# Mutating a minibinder against a bacterial DUF721 domain-containing protein

The target was a DUF721 domain-containing protein from bacteria.

Target sequence: MKRPYELGTVINKVLRDLHIEKKVYQSQALVVWNEAVGEKISKISKPERVVNGKLFVRVDSPGWRIELIHLKGSIIKRLNTRIGVDAITDIIFI

Starting binder: MEIKYIELSEAEIDGKKKNKITAGIEKDGVERDLDVIFSKNDYKGKMKALKKLLKKVKEVDEQ

Computed backbone of the complex, before any changes:
């Protein structure tokens, strides 16, 4: 039976590493946006920033912004499928 | 150490438009931005730049 390591130190290191790892997965949304939304949407939108699982996307026109809001749920699923984990929880169209 | 945000933006270097990816980080109460400049805003260019950026973040975290 393995002796547990010093619990306080090990737990803090693991939680910190997992916290950073989660942010790394979230940042991949910036990388895969064009592939997740396709060529048409990628031409009128720019992923700008990821903060705490929220992806901020700049959209060129109010008409497209309205359309993309309706597609938000499906886009989140496509992003997370490409990332490999449920990293993105919301998209804010700005 | 905490990563506060990751951001894609434009930069201008020697009169040419480039792309920039930035990590806003906080360590020991000090906030700073780490960035990587890159040329192509396609999948390969962004992925390579993100990997470089995260390597910088890890190096700061290990200091």
């Amino acid at each position: 039976m393995k002796r547990p390591y010093e619990l306080g130190t090990v737990i803090n290191k693991v939680l910190r590493d997992l916290h950073i790892e989660k942010k790394v997965y979230q940042s991949q949304a910036l990388v895969v946006w064009n592939e997740a939304v396709g060529e048409k949407i990628s031409k009128i939108s720019k992923p700008e920033r990821v903060v705490n699982g929220k992806l901020f996307v700049r959209v060129d026109s109010p008409g497209w912004r309205i359309e993309l809001i309706h597609l938000k749920g499906s886009i989140i699923k496509r992003l997370n499928t490409r990332i490999g984990v449920d990293a993105i929880t919301d998209i804010i169209f700005i | 150490m905490e990563i506060k945000y990751i951001e894609l933006s434009e930069a201008e270097i020697d009169g040419k438009k480039k792309n920039k990816i930035t990590a806003g980080i906080e360590k020991d109460g000090v906030e700073r931005d780490l960035d990587v400049i890159f040329s192509k805003n396609d999948y390969k260019g962004k992925m390579k730049a993100l990997k470089k950026l995260l390597k910088k973040v890890k190096e700061v975290d290990e200091q």

All structures and outcomes here were predicted computationally, and none was tested experimentally.

## 1. E7R

E7R was predicted to weaken binding sharply relative to the starting design, which served as the template (the best design so far). Glu7, on the binder's first strand, had formed a salt bridge with target Arg49. Arginine still lay against Arg49, but replaced an attractive charge pair with two positive charges, a likely reason for the drop. Binder Ile3, Tyr5 and Tyr43 also lost contacts.

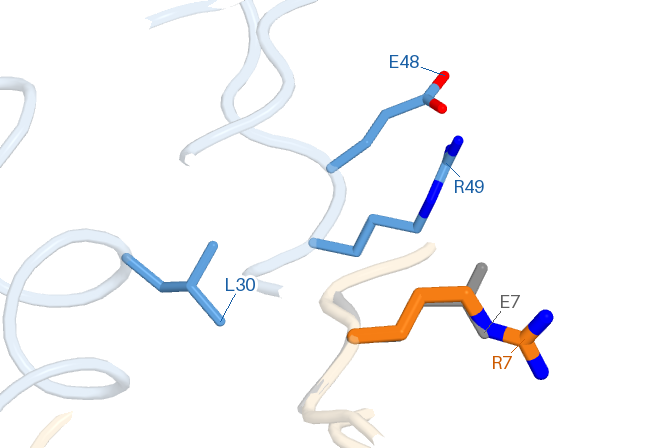
E7R near target Leu30, Glu48 and Arg49, with the old side chain in gray, the new one in orange and target residues in blue. Only one of the repeated predictions is pictured each time, with dashes for its possible hydrogen bonds; a bond that most other predictions lack is treated as absent in the text.

## 2. K58R

This candidate performed about as well as the template in silico and was not kept. Neither lysine nor arginine at this position on the binder's helix made a lasting contact with the target, and the swap preserved the charge.

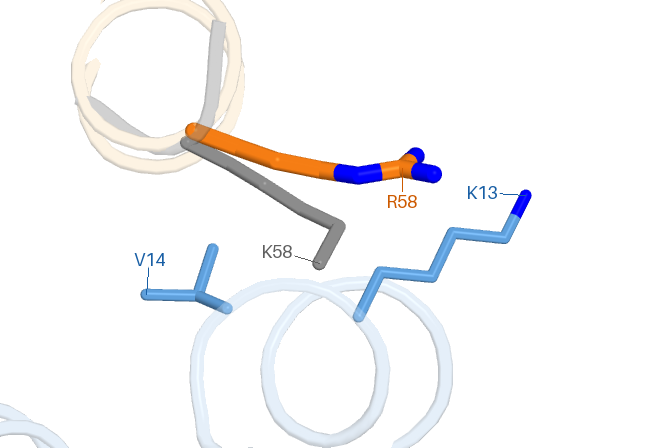
K58R with target Lys13 and Val14, the old binder superimposed on the new pose.

## 3. K4R

Predicted binding was essentially unchanged by K4R, so Lys4 stayed. On the binder's strand, lysine had only grazed target Lys23, Val50 and Val51, and arginine merely brushed the two valines. Neither side chain appeared to contribute much.

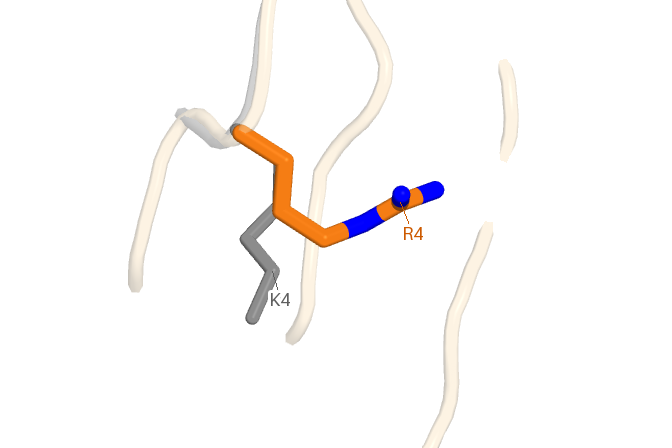
K4R, with no target residue near enough to be drawn.

## 4. L50K

L50K underperformed the template by a wide margin in silico. Leu50, on the binder's helix, had rested against Ser27, Gln28 and Val31 of a target helix. Lysine gained a hydrogen bond to Gln28 but lost Ser27, and contacts shifted elsewhere: binder Ile6 left target Leu30, while binder Glu62 paired with target Lys13. Placing a charge in this packed site probably cost more than the new polar interactions returned.

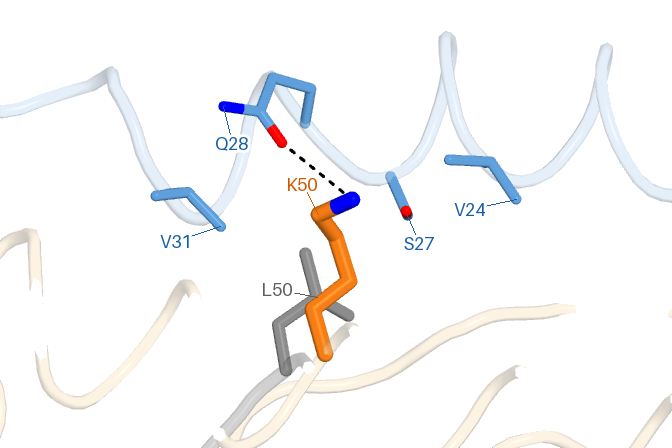
L50K among target Val24, Ser27, Gln28 and Val31.

## 5. L50F

Phenylalanine at the same binder position was also predicted to weaken binding, though less severely. The ring kept leucine's three target partners and reached Val24 as well. The contacts alone did not explain the decline, but a larger, flat side chain may have fitted less comfortably between the helices.

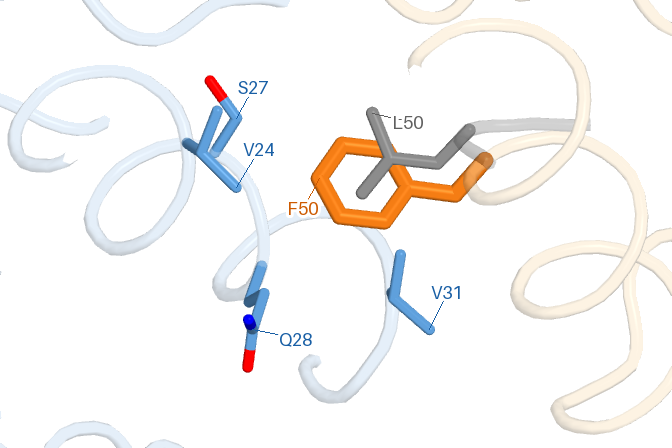
L50F beside target Val24, Ser27, Gln28 and Val31.

## 6. K46E

With K46E, the binder underperformed heavily in silico. Its helix residue Lys46 had donated a hydrogen bond to the backbone of target Leu30 and leaned on Val31. Glutamate cannot donate that bond to a carbonyl oxygen, which may explain the loss. The candidate could not be placed reliably on the target, so its new contacts were unknown.

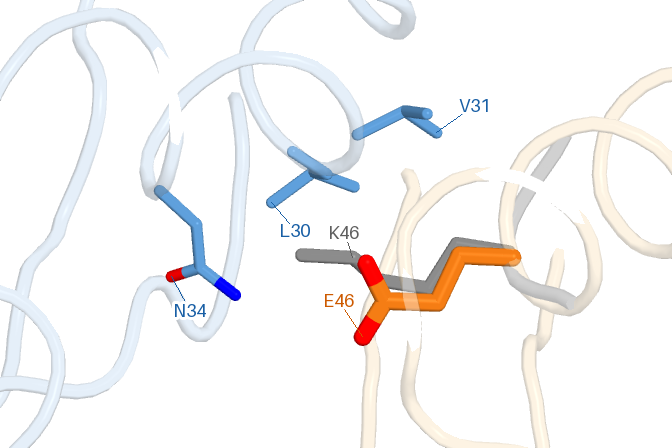
Binder mutation K46E with target Leu30, Val31 and Asn34.

## 7. L8I

L8I was predicted to weaken binding. Binder Leu8 had paired with the target's strand through a backbone hydrogen bond to Glu48. Isoleucine kept this bond and added contact with target Leu30, so no missing interaction accounted for the result. Its branch next to the backbone may have suited the local geometry less well.

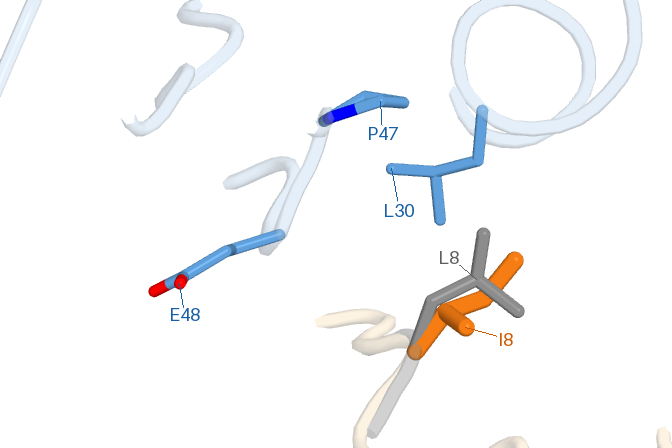
L8I next to target Leu30, Pro47 and Glu48.

## 8. K46I

The K46I candidate fell far below the template in silico. As with glutamate, no trustworthy bound arrangement emerged. Isoleucine is uncharged, so charge reversal could not explain both results. More likely, the binder needed lysine's long chain to lie along target Val31 and deliver an amine to the Leu30 backbone.

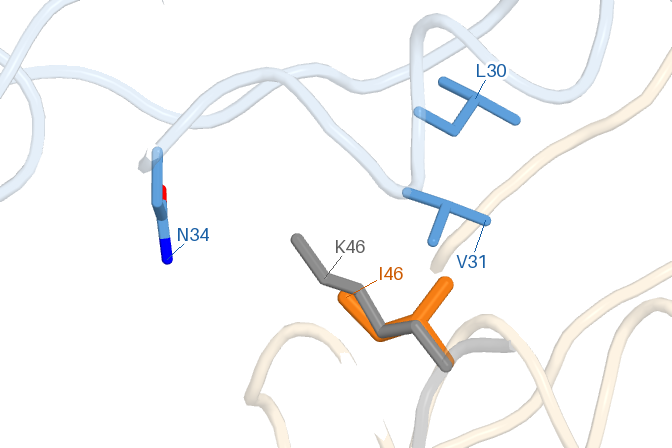
Binder mutation K46I overlaid on the earlier design's pose, with target Leu30, Val31 and Asn34.

## 9. I6L

A large loss of binding was predicted for I6L. Ile6, on the binder's strand, had sat against target Ser27 and Leu30 while forming a backbone hydrogen bond with Val50. Leucine preserved that bond and the Ser27 contact, but traded Leu30 for Lys23. This suggested that branching at the beta carbon, which also favors strands, helped direct the side chain toward Leu30.

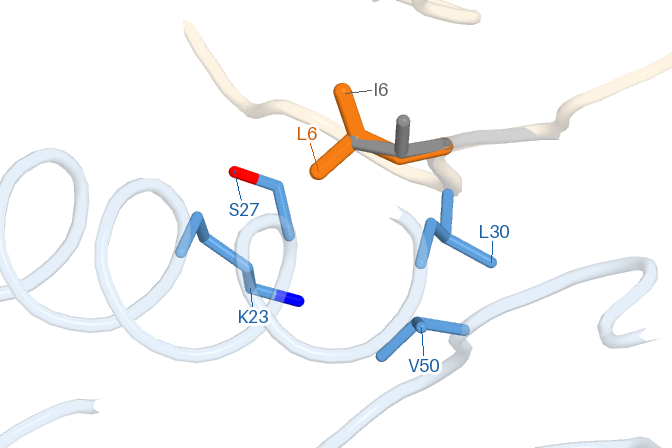
I6L with target Lys23, Ser27, Leu30 and Val50.

## 10. D61F

D61F was predicted to strengthen binding, and this candidate became the template. Asp61, near the end of the binder's helix, had formed a salt bridge with target Arg16. Phenylalanine gave that up and only skimmed target Val14 and Leu15, while binder Ile3 gained contact with target Ile20. A nonpolar ring plausibly suited this hydrophobic stretch better than a carboxylate, although such light contacts explained the gain only partly.

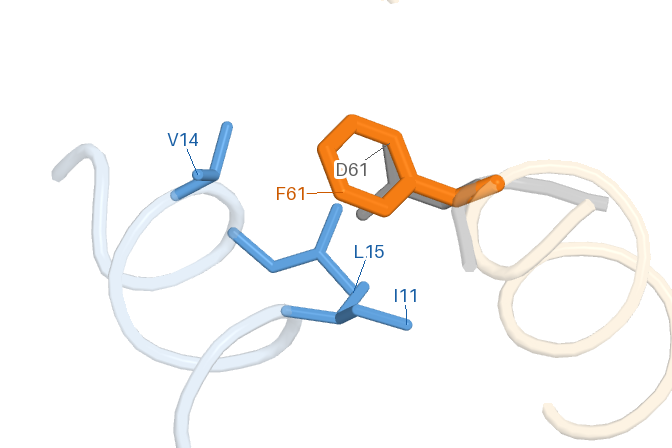
D61F with target Ile11, Val14 and Leu15, the old binder superimposed on the new pose.

## 11. E7F

Added to the D61F template, E7F underperformed badly in silico. The ring lay against target Arg49 but could not replace glutamate's salt bridge. The neighboring strand residues suffered too: binder Tyr5 lost Arg49, and Ile6 lost both target Leu30 and its backbone bond to Val50. A new hydrogen bond between binder Asn41 and target Asn34 evidently did not compensate.

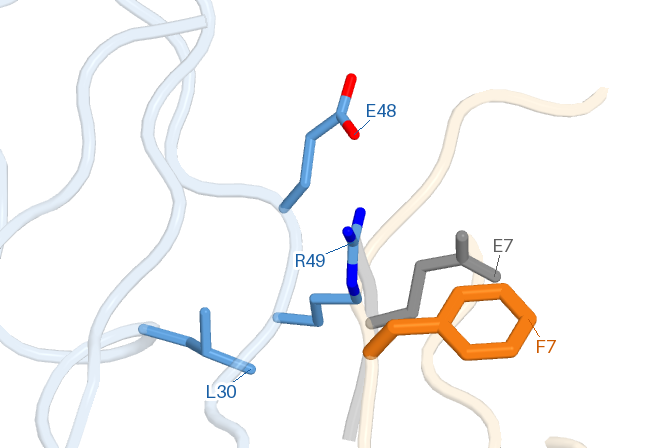
E7F near target Leu30, Glu48 and Arg49.

## 12. I6V

I6V outperformed the template in silico and was carried forward, making the template D61F+I6V. Binder Val6 retained the packing against target Ser27 and Leu30 and the backbone bond to Val50. Valine shares isoleucine's beta branch, which leucine lacks, consistent with a preference for that shape. The unchanged contacts did not reveal why the smaller residue did better.

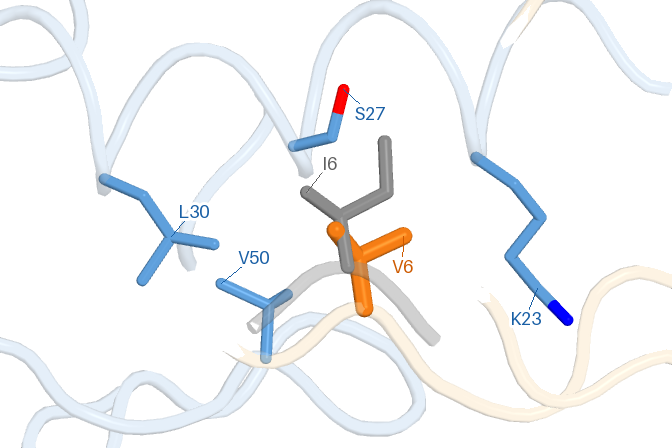
I6V with target Lys23, Ser27, Leu30 and Val50.

## 13. K55M

K55M made no appreciable difference to predicted binding and was not adopted. In the current template, Lys55 on the binder's helix touched target Val10. Methionine made no persistent contact, and binder Lys51 lost its hydrogen bond to the backbone of target Glu6. Both interactions therefore seemed dispensable.

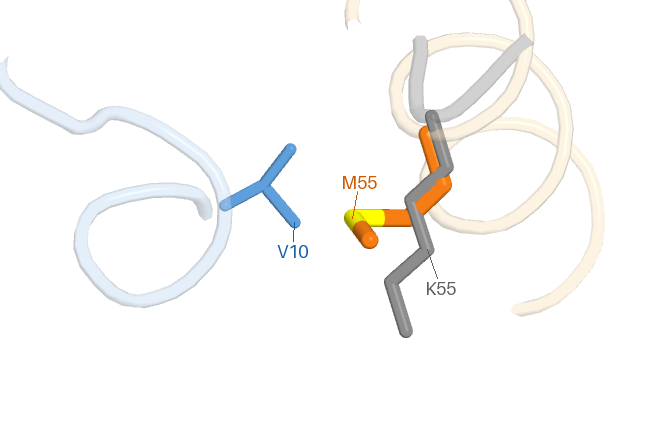
K55M alongside target Val10.

## 14. L50Y

The L50Y mutation was predicted to weaken binding. Binder Leu50 by now contacted target Leu7 as well as Ser27, Gln28 and Val31. Tyrosine lost Leu7 but formed hydrogen bonds to Ser27 and the Val24 backbone, while binder Tyr43, Met47 and Lys51 lost interactions with target Glu6. As with phenylalanine, the ring was probably an awkward fit, and extra hydrogen bonds did not rescue it.

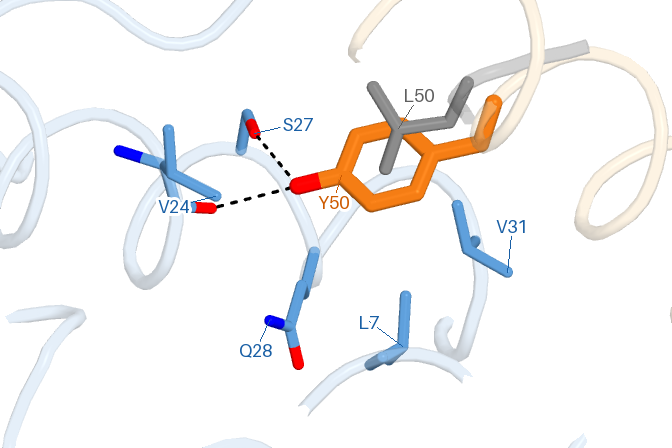
L50Y among target Leu7, Val24, Ser27, Gln28 and Val31.

## 15. M47Y

In silico, M47Y underperformed the template. Met47, on the binder's helix, had nestled against target Glu6, Leu7 and Val31, whereas tyrosine hardly reached even Val31. Binder Tyr43 and Lys51 lost their hydrogen bonds to Glu6, and Phe61 lost a contact it had been making with target Leu18. Flexible methionine likely followed this surface better than a rigid ring could.

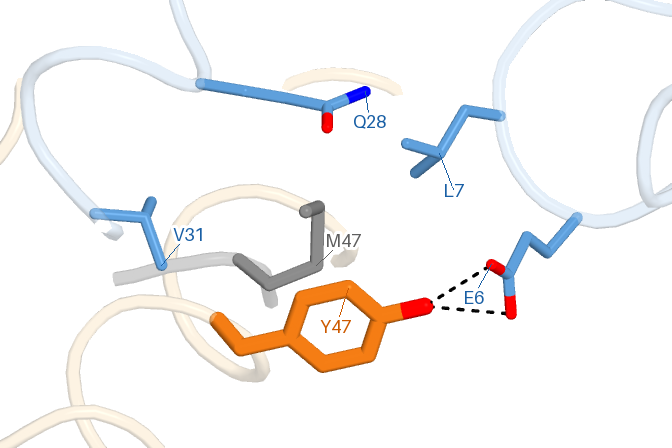
M47Y with target Glu6, Leu7, Gln28 and Val31.

## 16. Y5W

Y5W roughly matched the template in silico, and Tyr5 was retained. Either ring on the binder's strand could lie against target Arg49. Binder Glu2 picked up target His19, while Ile3 lost target Ile20, and Tyr43 and Met47 lost target Glu6. The even result suggested that these peripheral contacts were exchangeable.

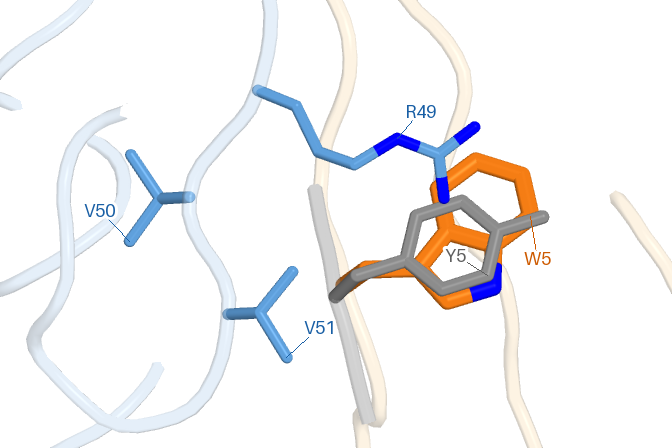
Y5W beside target Arg49, Val50 and Val51.

## 17. E7W

E7W was predicted to weaken binding drastically. It removed the binder's salt bridge to target Arg49, and the modelled complex was too uncertain to show what tryptophan touched. With arginine, phenylalanine and tryptophan all faring poorly, the simplest inference was that this position needed its negative charge.

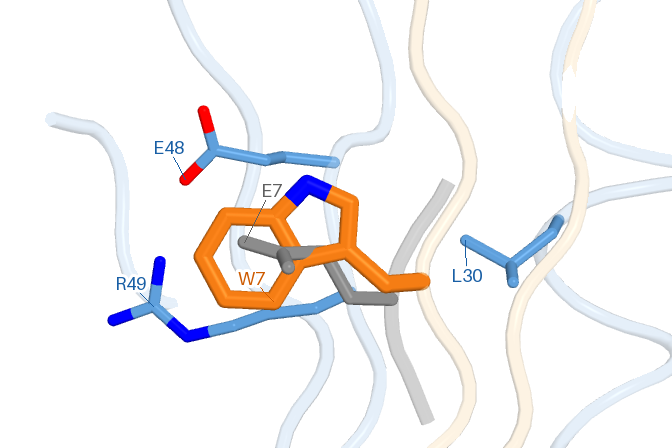
E7W near target Leu30, Glu48 and Arg49.

## 18. L50I

The L50I candidate underperformed severely in silico. Of the target residues that binder Leu50 had touched, isoleucine kept only Ser27, losing Leu7, Gln28 and Val31. Losses elsewhere included the salt bridge from binder Glu2 to target Lys23. Because leucine and isoleucine are isomers, the result pointed to shape: a beta branch puts bulk near the backbone and is less favorable in a helix.

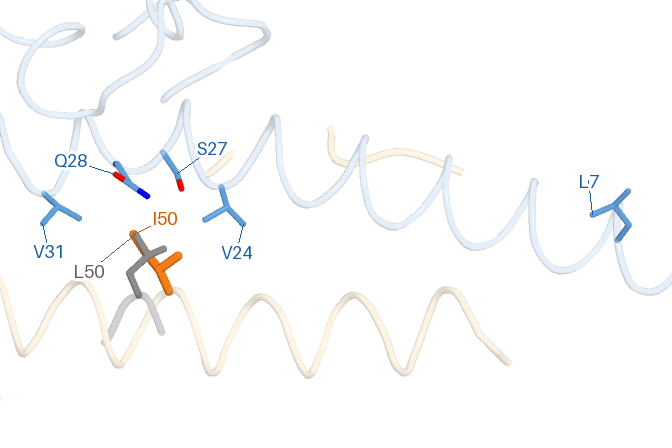
L50I with target Leu7, Val24, Ser27, Gln28 and Val31.

## 19. L50V

Much weaker binding was predicted for L50V. Valine lost leucine's contact with target Leu7 and only brushed Ser27, Gln28 and Val31. Nearby, binder Met47 came away from target Glu6 and Leu7, and Tyr43 lost its bond to Glu6. Short and beta-branched, valine probably could not span the space that leucine filled.

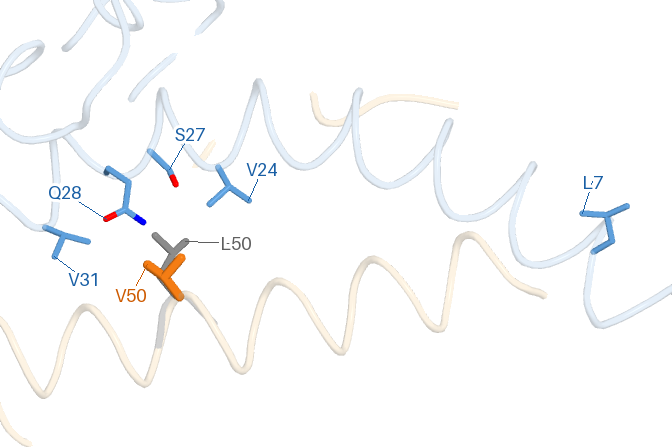
L50V among target Leu7, Val24, Ser27, Gln28 and Val31.

## What the predictions favored

The best design was D61F+I6V, which far outperformed the starting binder in silico and had a confidently predicted interface.

Final sequence: MEIKYVELSEAEIDGKKKNKITAGIEKDGVERDLDVIFSKNDYKGKMKALKKLLKKVKEVFEQ

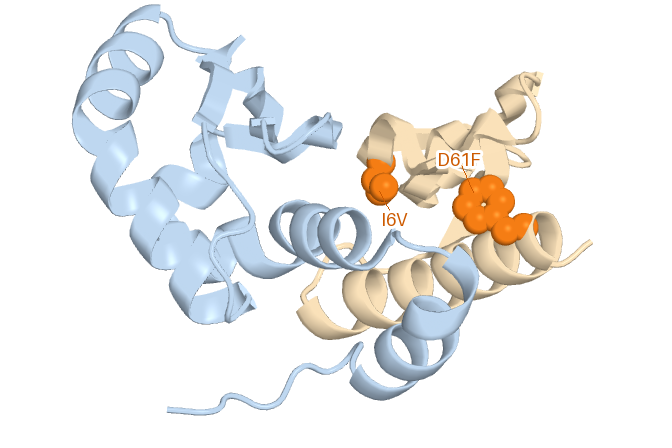
The final complex, with the target in pale blue, the binder in pale orange and the mutated side chains Val6 and Phe61 as orange spheres.

The predictions favored a binder strand paired with the target's strand, through backbone bonds from binder positions 6 and 8 to target Val50 and Glu48. Position 6 did best with a small beta-branched residue against target Ser27 and Leu30, while position 8 preferred leucine to isoleucine. Between them, Glu7 supplied the negative charge facing target Arg49, and position 5 accepted tyrosine or tryptophan.

On the binder's helix, they favored Lys46 reaching the backbone of target Leu30, flexible Met47 over Val31, and Leu50 against target Leu7, Ser27, Gln28 and Val31. Position 61 did better with nonpolar phenylalanine, which ended up against target Leu18 and Ile20. The swaps tried at binder positions 4, 55 and 58 made little difference.

By these predictions, the binder changes to avoid were removing the acid at 7, replacing the lysine at 46, and putting leucine at 6 or tyrosine at 47. At position 50, aromatic rings were unfavorable, and lysine or beta-branched side chains much more so.